Designing a nanobody against DNA polymerase III subunit chi

The target is the chi subunit of DNA polymerase III from Oceanospirillales, possibly just one domain of it. The site is a stretch of loop and its neighbouring helices, with aromatic and acidic side chains.

Target sequence: MTRIDFHILSCTGFNEAAHYVCRLTEKAWAAGHSVLIYCDEDWLQGLDEHLWSFRPDAFVPHHPLSDGETRVNLTCSEDCGGHHDVLISLAHQQPPHFSRFNRLIEVVFEAPELKAAKRAHYRFYQERGYPLQNQRV

Starting nanobody: QVQLVESGGGLVQAGGSLRLSCAASGYTTKDFDHGWYRQAPGKERELVAGITGKSPRTYYADSVKGRFTISRDNAKNTVYLQMNSLKPEDTAVYYCAANDQKKDYEIYWGQGTQVTVSS

Computed backbone of the complex, before any changes:
Amino acid sequence: MTRIDFHILSCTGFNEAAHYVCRLTEKAWAAGHSVLIYCDEDWLQGLDEHLWSFRPDAFVPHHPLSDGETRVNLTCSEDCGGHHDVLISLAHQQPPHFSRFNRLIEVVFEAPELKAAKRAHYRFYQERGYPLQNQRV
Amino acid sequence: QVQLVESGGGLVQAGGSLRLSCAASGYTTKDFDHGWYRQAPGKERELVAGITGKSPRTYYADSVKGRFTISRDNAKNTVYLQMNSLKPEDTAVYYCAANDQKKDYEIYWGQGTQVTVSS
């Protein structure tokens, strides 16, 4: 059963949240996990750019899923490819195929519309009995 | 065995141009992501430009946008960095790096090539 964690950031903007997602992705990848990052279409390019440069000597391989499956992919669509390990969601929409994954991490930052969306996601998972945890990061 | 060998560094006057080459062996360049990094004396190594494997996408640091171009010739298994309008601030050792898109964390580094831009 998918383990679901909400990571609650105190930042108010995408850039700081993207930096957090990059650090989280690197940690998961370095630990031997495959990672799918699900995000709003408007944020895809920004996340891609952050993954190149979030640390001076970082080199996390990353690709849009539409370009082919790799250990780390980004997507704004419903397609998960062959990923089933770690799903990181920085999106207003609930990831539609989250239950195929071992772990879902919902990332929330201080933006009213995103917080409202993530609260609706939380209720959906809670009503269905998924293991849920929250942490302030 | 994966090996990266940089060449093309040297001394050039400000405003000049230089092309760095990264000859790859032990893998097919279209299957790996590549980056050019540089390290100036007393500074941290920094990413200058990156290029992804198959459907290639490129990235440039703000300090080099519009002046540097990363490219790849898969037939020659070589990655290039074309550096135009060089400034003294571009003086550094330049390193080629590669990683496998489909494997666990492992980054391959070249030995570096010195670029010196004189006033």
């Amino acid at each position: 059963m998918t383990r679901i964690d909400f990571h609650i950031l105190s930042c108010t903007g995408f850039n700081e949240a993207a930096h957090y997602v990059c650090r989280l992705t690197e940690k998961a990848w370095a630990a031997g996990h495959s990672v799918l990052i699900y995000c709003d279409e408007d944020w895809l390019q920004g996340l891609d750019e952050h993954l190149w440069s979030f640390r001076p000597d970082a080199f996390v391989p990353h690709h849009p899923l539409s370009d082919g499956e790799t250990r780390v992919n980004l997507t704004c669509s419903e397609d998960c490819g062959g990923h089933h390990d770690v799903l990181i969601s920085l999106a207003h929409q609930q990831p539609p195929h989250f239950s195929r994954f071992n772990r879902l991490i919902e990332v929330v930052f201080e933006a009213p519309e995103l917080k409202a969306a993530k609260r609706a996601h939380y209720r959906f998972y809670q009503e269905r009995g998924y293991p849920l945890q929250n942490q302030r990061v | 065995q994966v090996q990266l060998v940089e060449s093309g560094g040297g001394l050039v006057q400000a405003g000049g141009s230089l092309r760095l080459s990264c000859a790859a062996s032990g893998y097919t360049t279209k299957d790996f992501d590549h980056g050019w990094y540089r390290q100036a004396p007393g500074k941290e190594r920094e990413l200058v430009a990156g290029i992804t494997g198959k459907s290639p996408r490129t990235y440039y640091a703000d300090s080099v946008k519009g002046r540097f171009t990363i490219s790849r010739d898969n037939a020659k298994n070589t990655v290039y960095l074309q550096m135009n309008s060089l400034k003294p601030e571009d003086t550094a050792v330049y390193y080629c790096a590669a990683n496998d898109q489909k494997k666990d964390y492992e980054i391959y580094w070249g030995q570096g090539t010195q670029v010196t831009v004189s006033s």

Nothing here is measured in a lab: every structure and outcome is computed. Numbering is sequential along each chain. Mutations are always in the binder, and each mutant is built on and compared with the incumbent, the best design so far.

The first mutant combines p.Tyr59Asn in CDR2 with p.Asn99Tyr in CDR3. Tyr59 rests on target Trp52 and Ser53, while Asn99 contacts target Phe59 and Pro61 and hydrogen-bonds to the Phe59 backbone. Against the starting design, the predicted result is far worse. No reliable pose emerges; lost aromatic packing or crowding at 99 could be responsible.

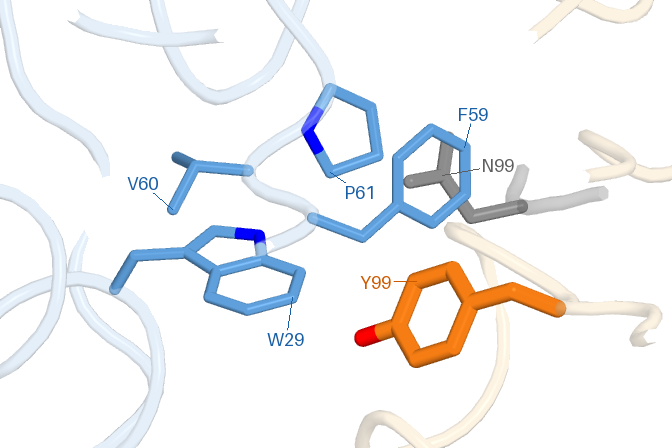
p.Asn99Tyr beside target Trp29, Phe59 and Pro61, with the old side chain gray, the new one orange and target residues blue. Only one of the repeated predictions is pictured each time, with dashes for its possible hydrogen bonds; the text goes by what most predictions agree on, which may be fewer bonds.

In CDR3, p.Tyr105Pro replaces a ring lying against target Trp29 and Ala30. Per the model, binding moves upward, and this mutant becomes the incumbent. Proline keeps both contacts, and the backbone of binder Lys103 gains a hydrogen bond to target Arg71. Proline restricts backbone rotation, so it may hold the loop in a useful shape.

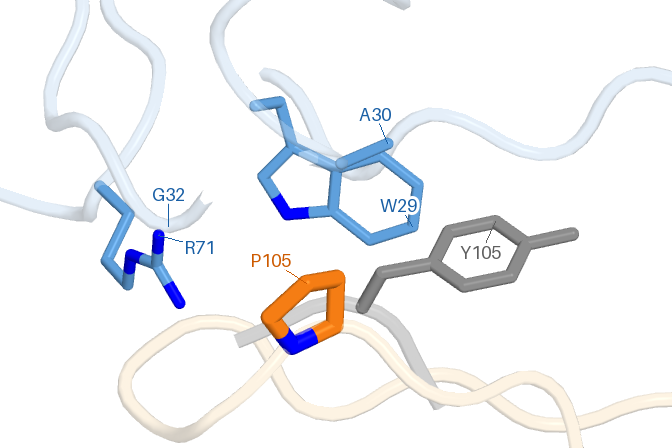
p.Tyr105Pro beside target Trp29, Ala30 and Arg71.

Next come p.Ile51Val, p.Gln101Asn and p.Pro105Met. CDR2's Ile51 grazes target Trp52. In CDR3, Gln101 contacts target His63 and Thr70 and shares a backbone hydrogen bond with Arg71, while Pro105 meets target Trp29 and Ala30. Following these mutations, the target is expected to be bound far worse. Asn101 touches Pro61 and Thr70 but loses His63 and Arg71, Met105 keeps only Ala30, and two framework contacts disappear. CDR3 may have shifted, though no single mutation can be blamed.

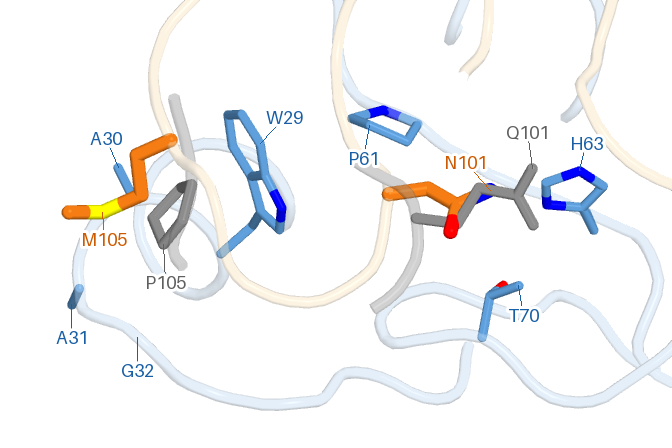
p.Gln101Asn and p.Pro105Met beside target Trp29, Ala30, His63 and Thr70.

Another mutant carries p.Gly50Leu in CDR2 with p.Glu106Lys and p.Ile107Asn in CDR3. Gly50 and Glu106 only brush target Trp52 and Trp29, respectively, while Ile107 presses on target Phe59. The combination greatly weakens predicted binding. The model cannot place this binder confidently. Added bulk, a reversed charge and a polar group facing phenylalanine are all plausible causes.

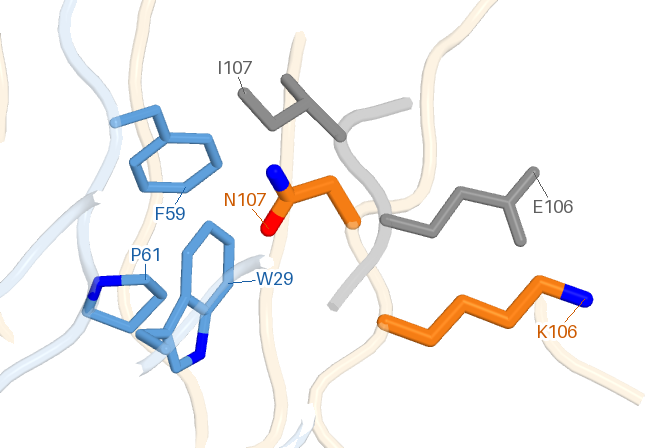
p.Ile107Asn and p.Glu106Lys beside target Trp29, Phe59 and Pro61.

On its own, p.Ile107Met changes that same partner of target Phe59. Set against the incumbent, it is computed to be far worse, with no dependable pose. Methionine is also hydrophobic, so isoleucine's compact, branched shape may matter in this background.

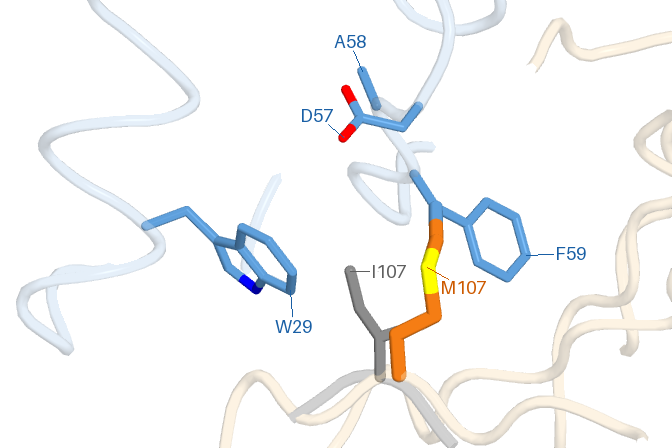
p.Ile107Met beside target Ala58 and Phe59.

In CDR2, p.Arg57Leu replaces an arginine that forms salt bridges with target Asp48 and Asp67, hydrogen-bonds to the His62 backbone and leans on Pro64. Modelled binding falls steeply, and the pose becomes uncertain. Leucine offers neither charge nor a side-chain hydrogen bond, which probably leaves this acidic patch without a partner.

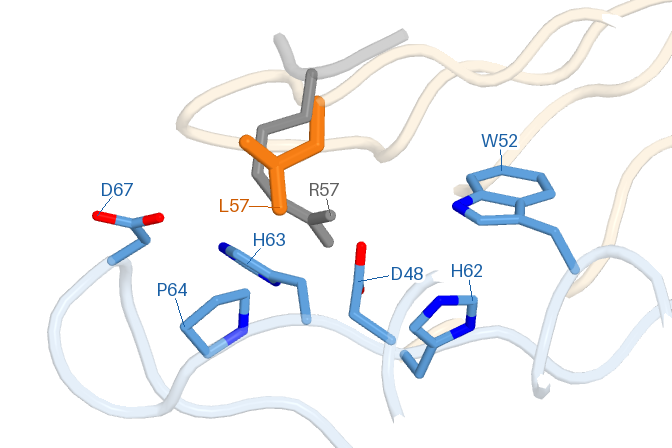
p.Arg57Leu beside target Asp48, His62, Pro64 and Asp67.

With p.Pro105Thr, threonine takes proline's place against target Trp29 and Ala30. The target is predicted to be bound worse than by the incumbent. Both contacts survive, but binder Lys103 loses its backbone bond to target Arg71. Tyrosine and threonine both reach the same partners as proline, so its advantage likely lies in loop shape.

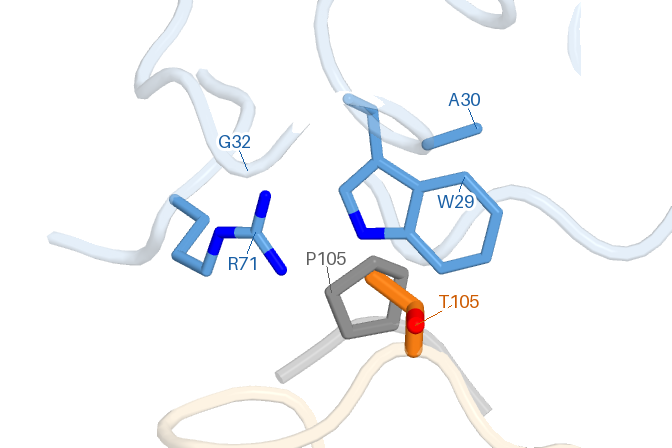
p.Pro105Thr beside target Trp29, Ala30 and Arg71.

The CDR2 pair p.Ser55Val and p.Tyr59Lys alters Ser55, which touches target Asp67, and Tyr59, which covers target Trp52 and Ser53. Together they sharply weaken predicted binding, leaving no trustworthy pose. Valine may suit an acidic neighbour poorly, and lysine lacks tyrosine's flat face, but their effects cannot be separated.

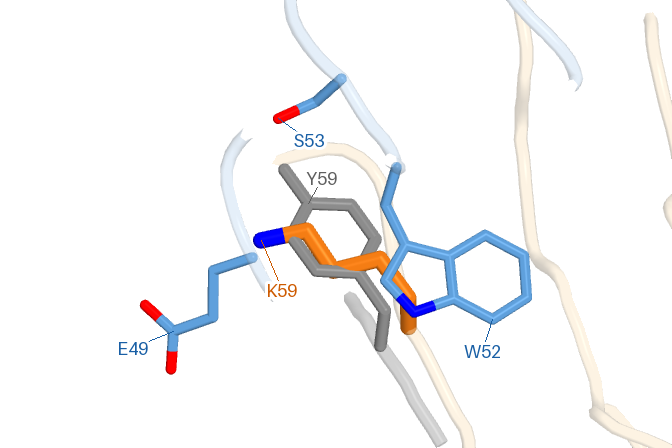
p.Tyr59Lys beside target Glu49, Trp52 and Ser53.

Now p.Asp33Met in CDR1 joins p.Asn99Arg in CDR3. Both old residues contact target Phe59 and Pro61. Asp33 also hydrogen-bonds to target His63, while Asn99 touches target Trp29 and bonds to the Phe59 backbone. The computed result is far better, making this the incumbent. Met33 gives up the His63 bond but spreads across target Trp52, Phe59, Val60 and Pro61. Arg99 keeps asparagine's contacts and adds a bond to the target's Ala58 backbone, while framework hydrogen bonds rearrange. Methionine plausibly suits this greasy surface better than a carboxylate, and arginine can reach more backbone oxygens, though neither is tested alone.

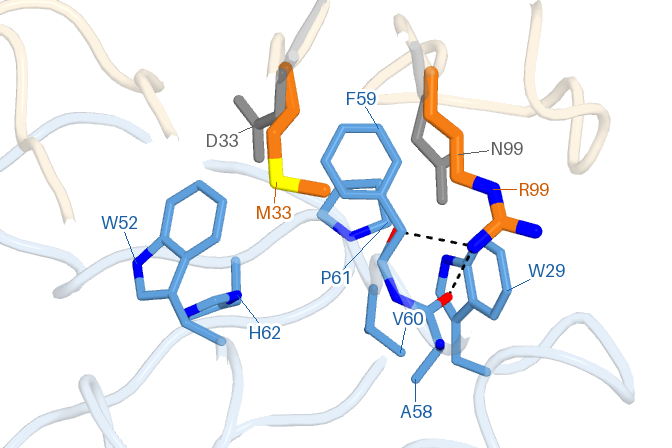
p.Asn99Arg and p.Asp33Met beside target Trp29, Trp52, Ala58, Phe59, Val60 and Pro61.

The next mutant has p.Thr52Ala, p.Lys102Gly and p.Lys103Gly. CDR2's Thr52 touches target Trp52 and His63, and the two CDR3 lysines now barely reach target Arg71. Per the model, binding moves neither up nor down, so the incumbent stays. Ala52 keeps only His63, and the Gly102 backbone bonds to Arg71. The lysine side chains appear dispensable, unless gains and losses cancel.

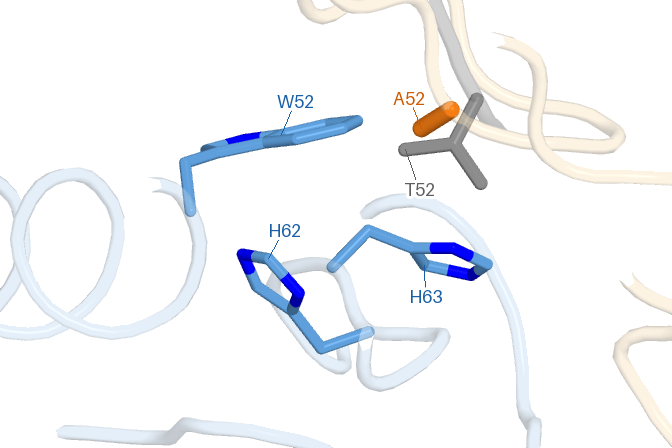
p.Thr52Ala beside target Trp52 and His63.

Here p.Thr52Ala accompanies p.Ser55Gly and p.Gln101Asp. Besides Thr52's contacts with target Trp52 and His63, these affect Ser55's hydrogen bonds to target Asp67 and Gln101, which touches target Pro61 and bonds through its backbone to Thr70. The target is expected to be bound better, and all three are carried forward. Ala52 again keeps His63, Gly55 nearly lets go of Asp67, and Asp101 retains its backbone bond while nestling against Thr70. Binder Lys54 moves from target Asp67 to His63 and Gly68. Smaller side chains may let the loops settle, but the credit cannot be divided.

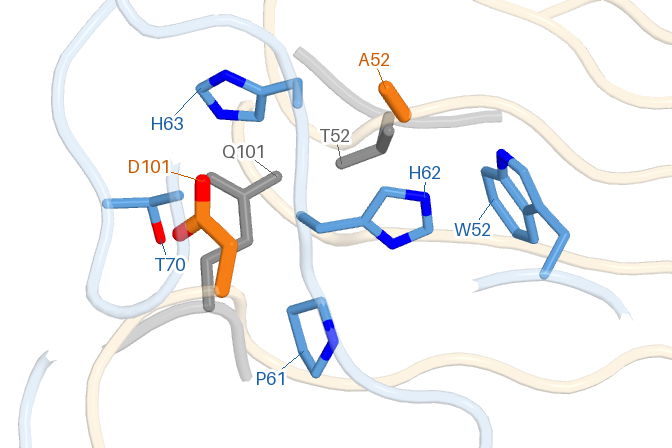
p.Gln101Asp and p.Thr52Ala beside target Trp52, Pro61, His63 and Thr70.

Then p.Met33Thr is paired with p.Ile107Met. Met33 spans target Trp52, Phe59, Val60 and Pro61, and Ile107 meets target Phe59. The pair weakens predicted binding. The shorter Thr33 misses Val60, while binder Ala97 loses target Phe59 and binder Asp101 loses its bond to target Thr70. Packing may be looser, although in this background Met107 does keep a pose against Phe59.

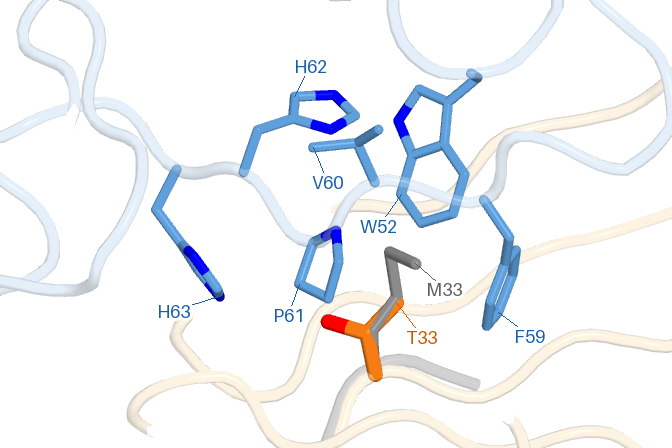
p.Met33Thr beside target Trp52, Phe59, Val60 and Pro61.

With p.Tyr59Asn and p.Asp104Phe, the residues replaced are Tyr59, on target Trp52 and Ser53, and CDR3's Asp104, which skims target Trp29. Against the incumbent, the prediction is worse. Phe104 gains packing on Trp29 and Ala30, but Asn59 keeps only Trp52, and binder Asp101 loses its bond to target Thr70. Every mutant lacking Tyr59 has fared worse, which suggests the ring matters, although each carries a second mutation.

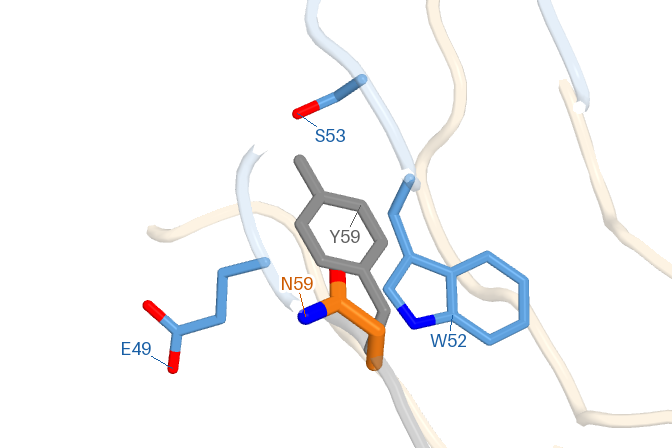
p.Tyr59Asn beside target Trp52 and Ser53.

A further mutant combines p.Met33Thr and p.Ile107Met with p.Gly55Thr. Met33 and Ile107 both pack against target Phe59, while Gly55 scarcely touches target Asp67. Modelled binding stays about level, and the incumbent remains. Thr33 again misses target Val60, Met107 adds target Ala58, and Thr55 only grazes target His63 and Asp67. Since the pair without it fared worse, Thr55 seems to compensate, though its faint contacts do not explain how.

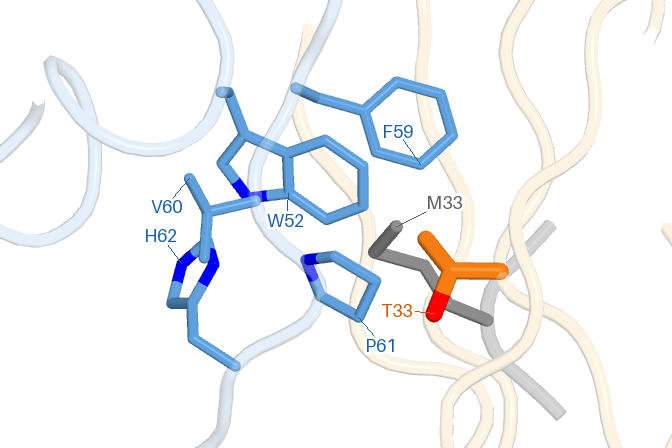
p.Met33Thr beside target Trp52, Phe59, Val60 and Pro61.

The single mutation p.Asp101Glu lengthens a residue that packs against target Thr70 and bonds to it through the backbone. The target is predicted to be bound worse. Glu101 keeps that bond, shifts its packing to target Pro61 and His63, and hydrogen-bonds to His63. Meanwhile binder Ala52 loses target His63 and binder Lys54 loses target Gly68. The charge is unchanged, so the extra length may be displacing CDR2.

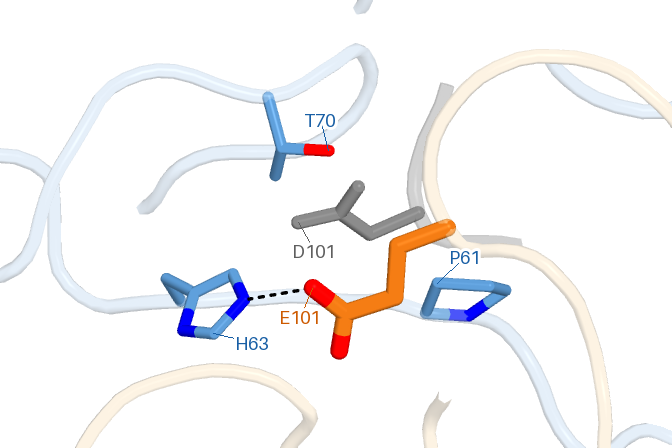
p.Asp101Glu beside target Pro61, His63 and Thr70.

Another combination is p.Ile51Asn, p.Pro56Ile and p.Arg99Lys. CDR2's Ile51 and Pro56 hardly touch target Trp52 and Asp67, whereas Arg99 contacts target Trp29, Phe59 and Pro61 and bonds to the Ala58 and Phe59 backbone. The trio greatly weakens predicted binding. All three replacements keep those contacts, so these do not explain the drop. Elsewhere, binder Arg45 loses its salt bridge to target Asp57, and binder Ala52 and Lys54 leave target His63. Ile51 and Pro56 may support CDR2's shape, but a cost from lysine cannot be excluded.

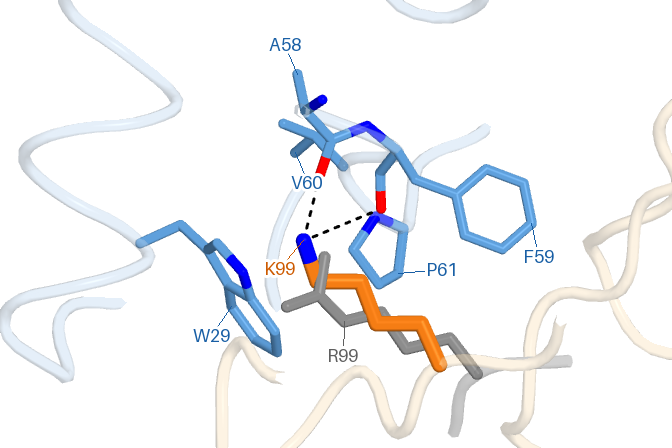
p.Arg99Lys beside target Trp29, Ala58, Phe59 and Pro61.

The best design overall carries p.Asp33Met, p.Thr52Ala, p.Ser55Gly, p.Asn99Arg, p.Gln101Asp and p.Tyr105Pro. It is predicted to bind far better than the start, with a confidently modelled interface.

Final sequence: QVQLVESGGGLVQAGGSLRLSCAASGYTTKDFMHGWYRQAPGKERELVAGIAGKGPRTYYADSVKGRFTISRDNAKNTVYLQMNSLKPEDTAVYYCAARDDKKDPEIYWGQGTQVTVSS

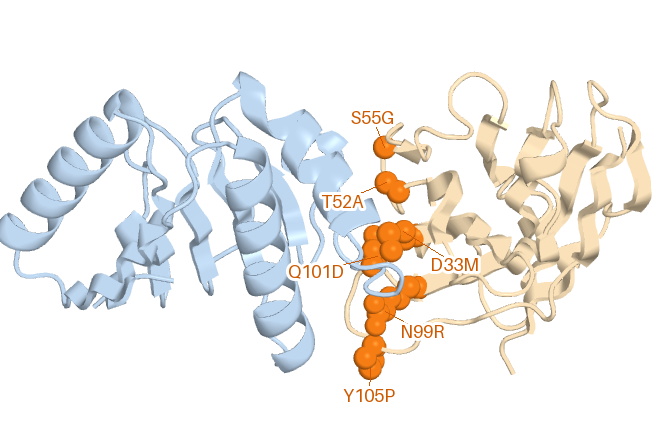
The final complex, with the target pale blue, the binder pale orange and side chains that differ from the start as orange spheres.

The predictions favor a binder that surrounds target Phe59 and covers Trp52 and Pro61. Hydrophobic Met33 and Ile107 supply packing, helped by Tyr37, Leu47, Ala97 and the ring of Tyr59. Arg99 adds a long side chain that both packs and hydrogen-bonds to the target's loop backbone. Positive charges meet the target's acids, with binder Arg57 at Asp48 and binder Arg45 at Asp57. Binder position 101 does better with aspartate than glutamate, and 105 with proline, although that proline is not among the final design's main contacts.

The predictions argue against a hydrophobic residue at binder position 57 and, less conclusively, against removing Tyr59, replacing Ile107 or changing Ile51 and Pro56 together. They also caution against adding contacts for their own sake, since a longer side chain can gain partners while its neighbours lose theirs.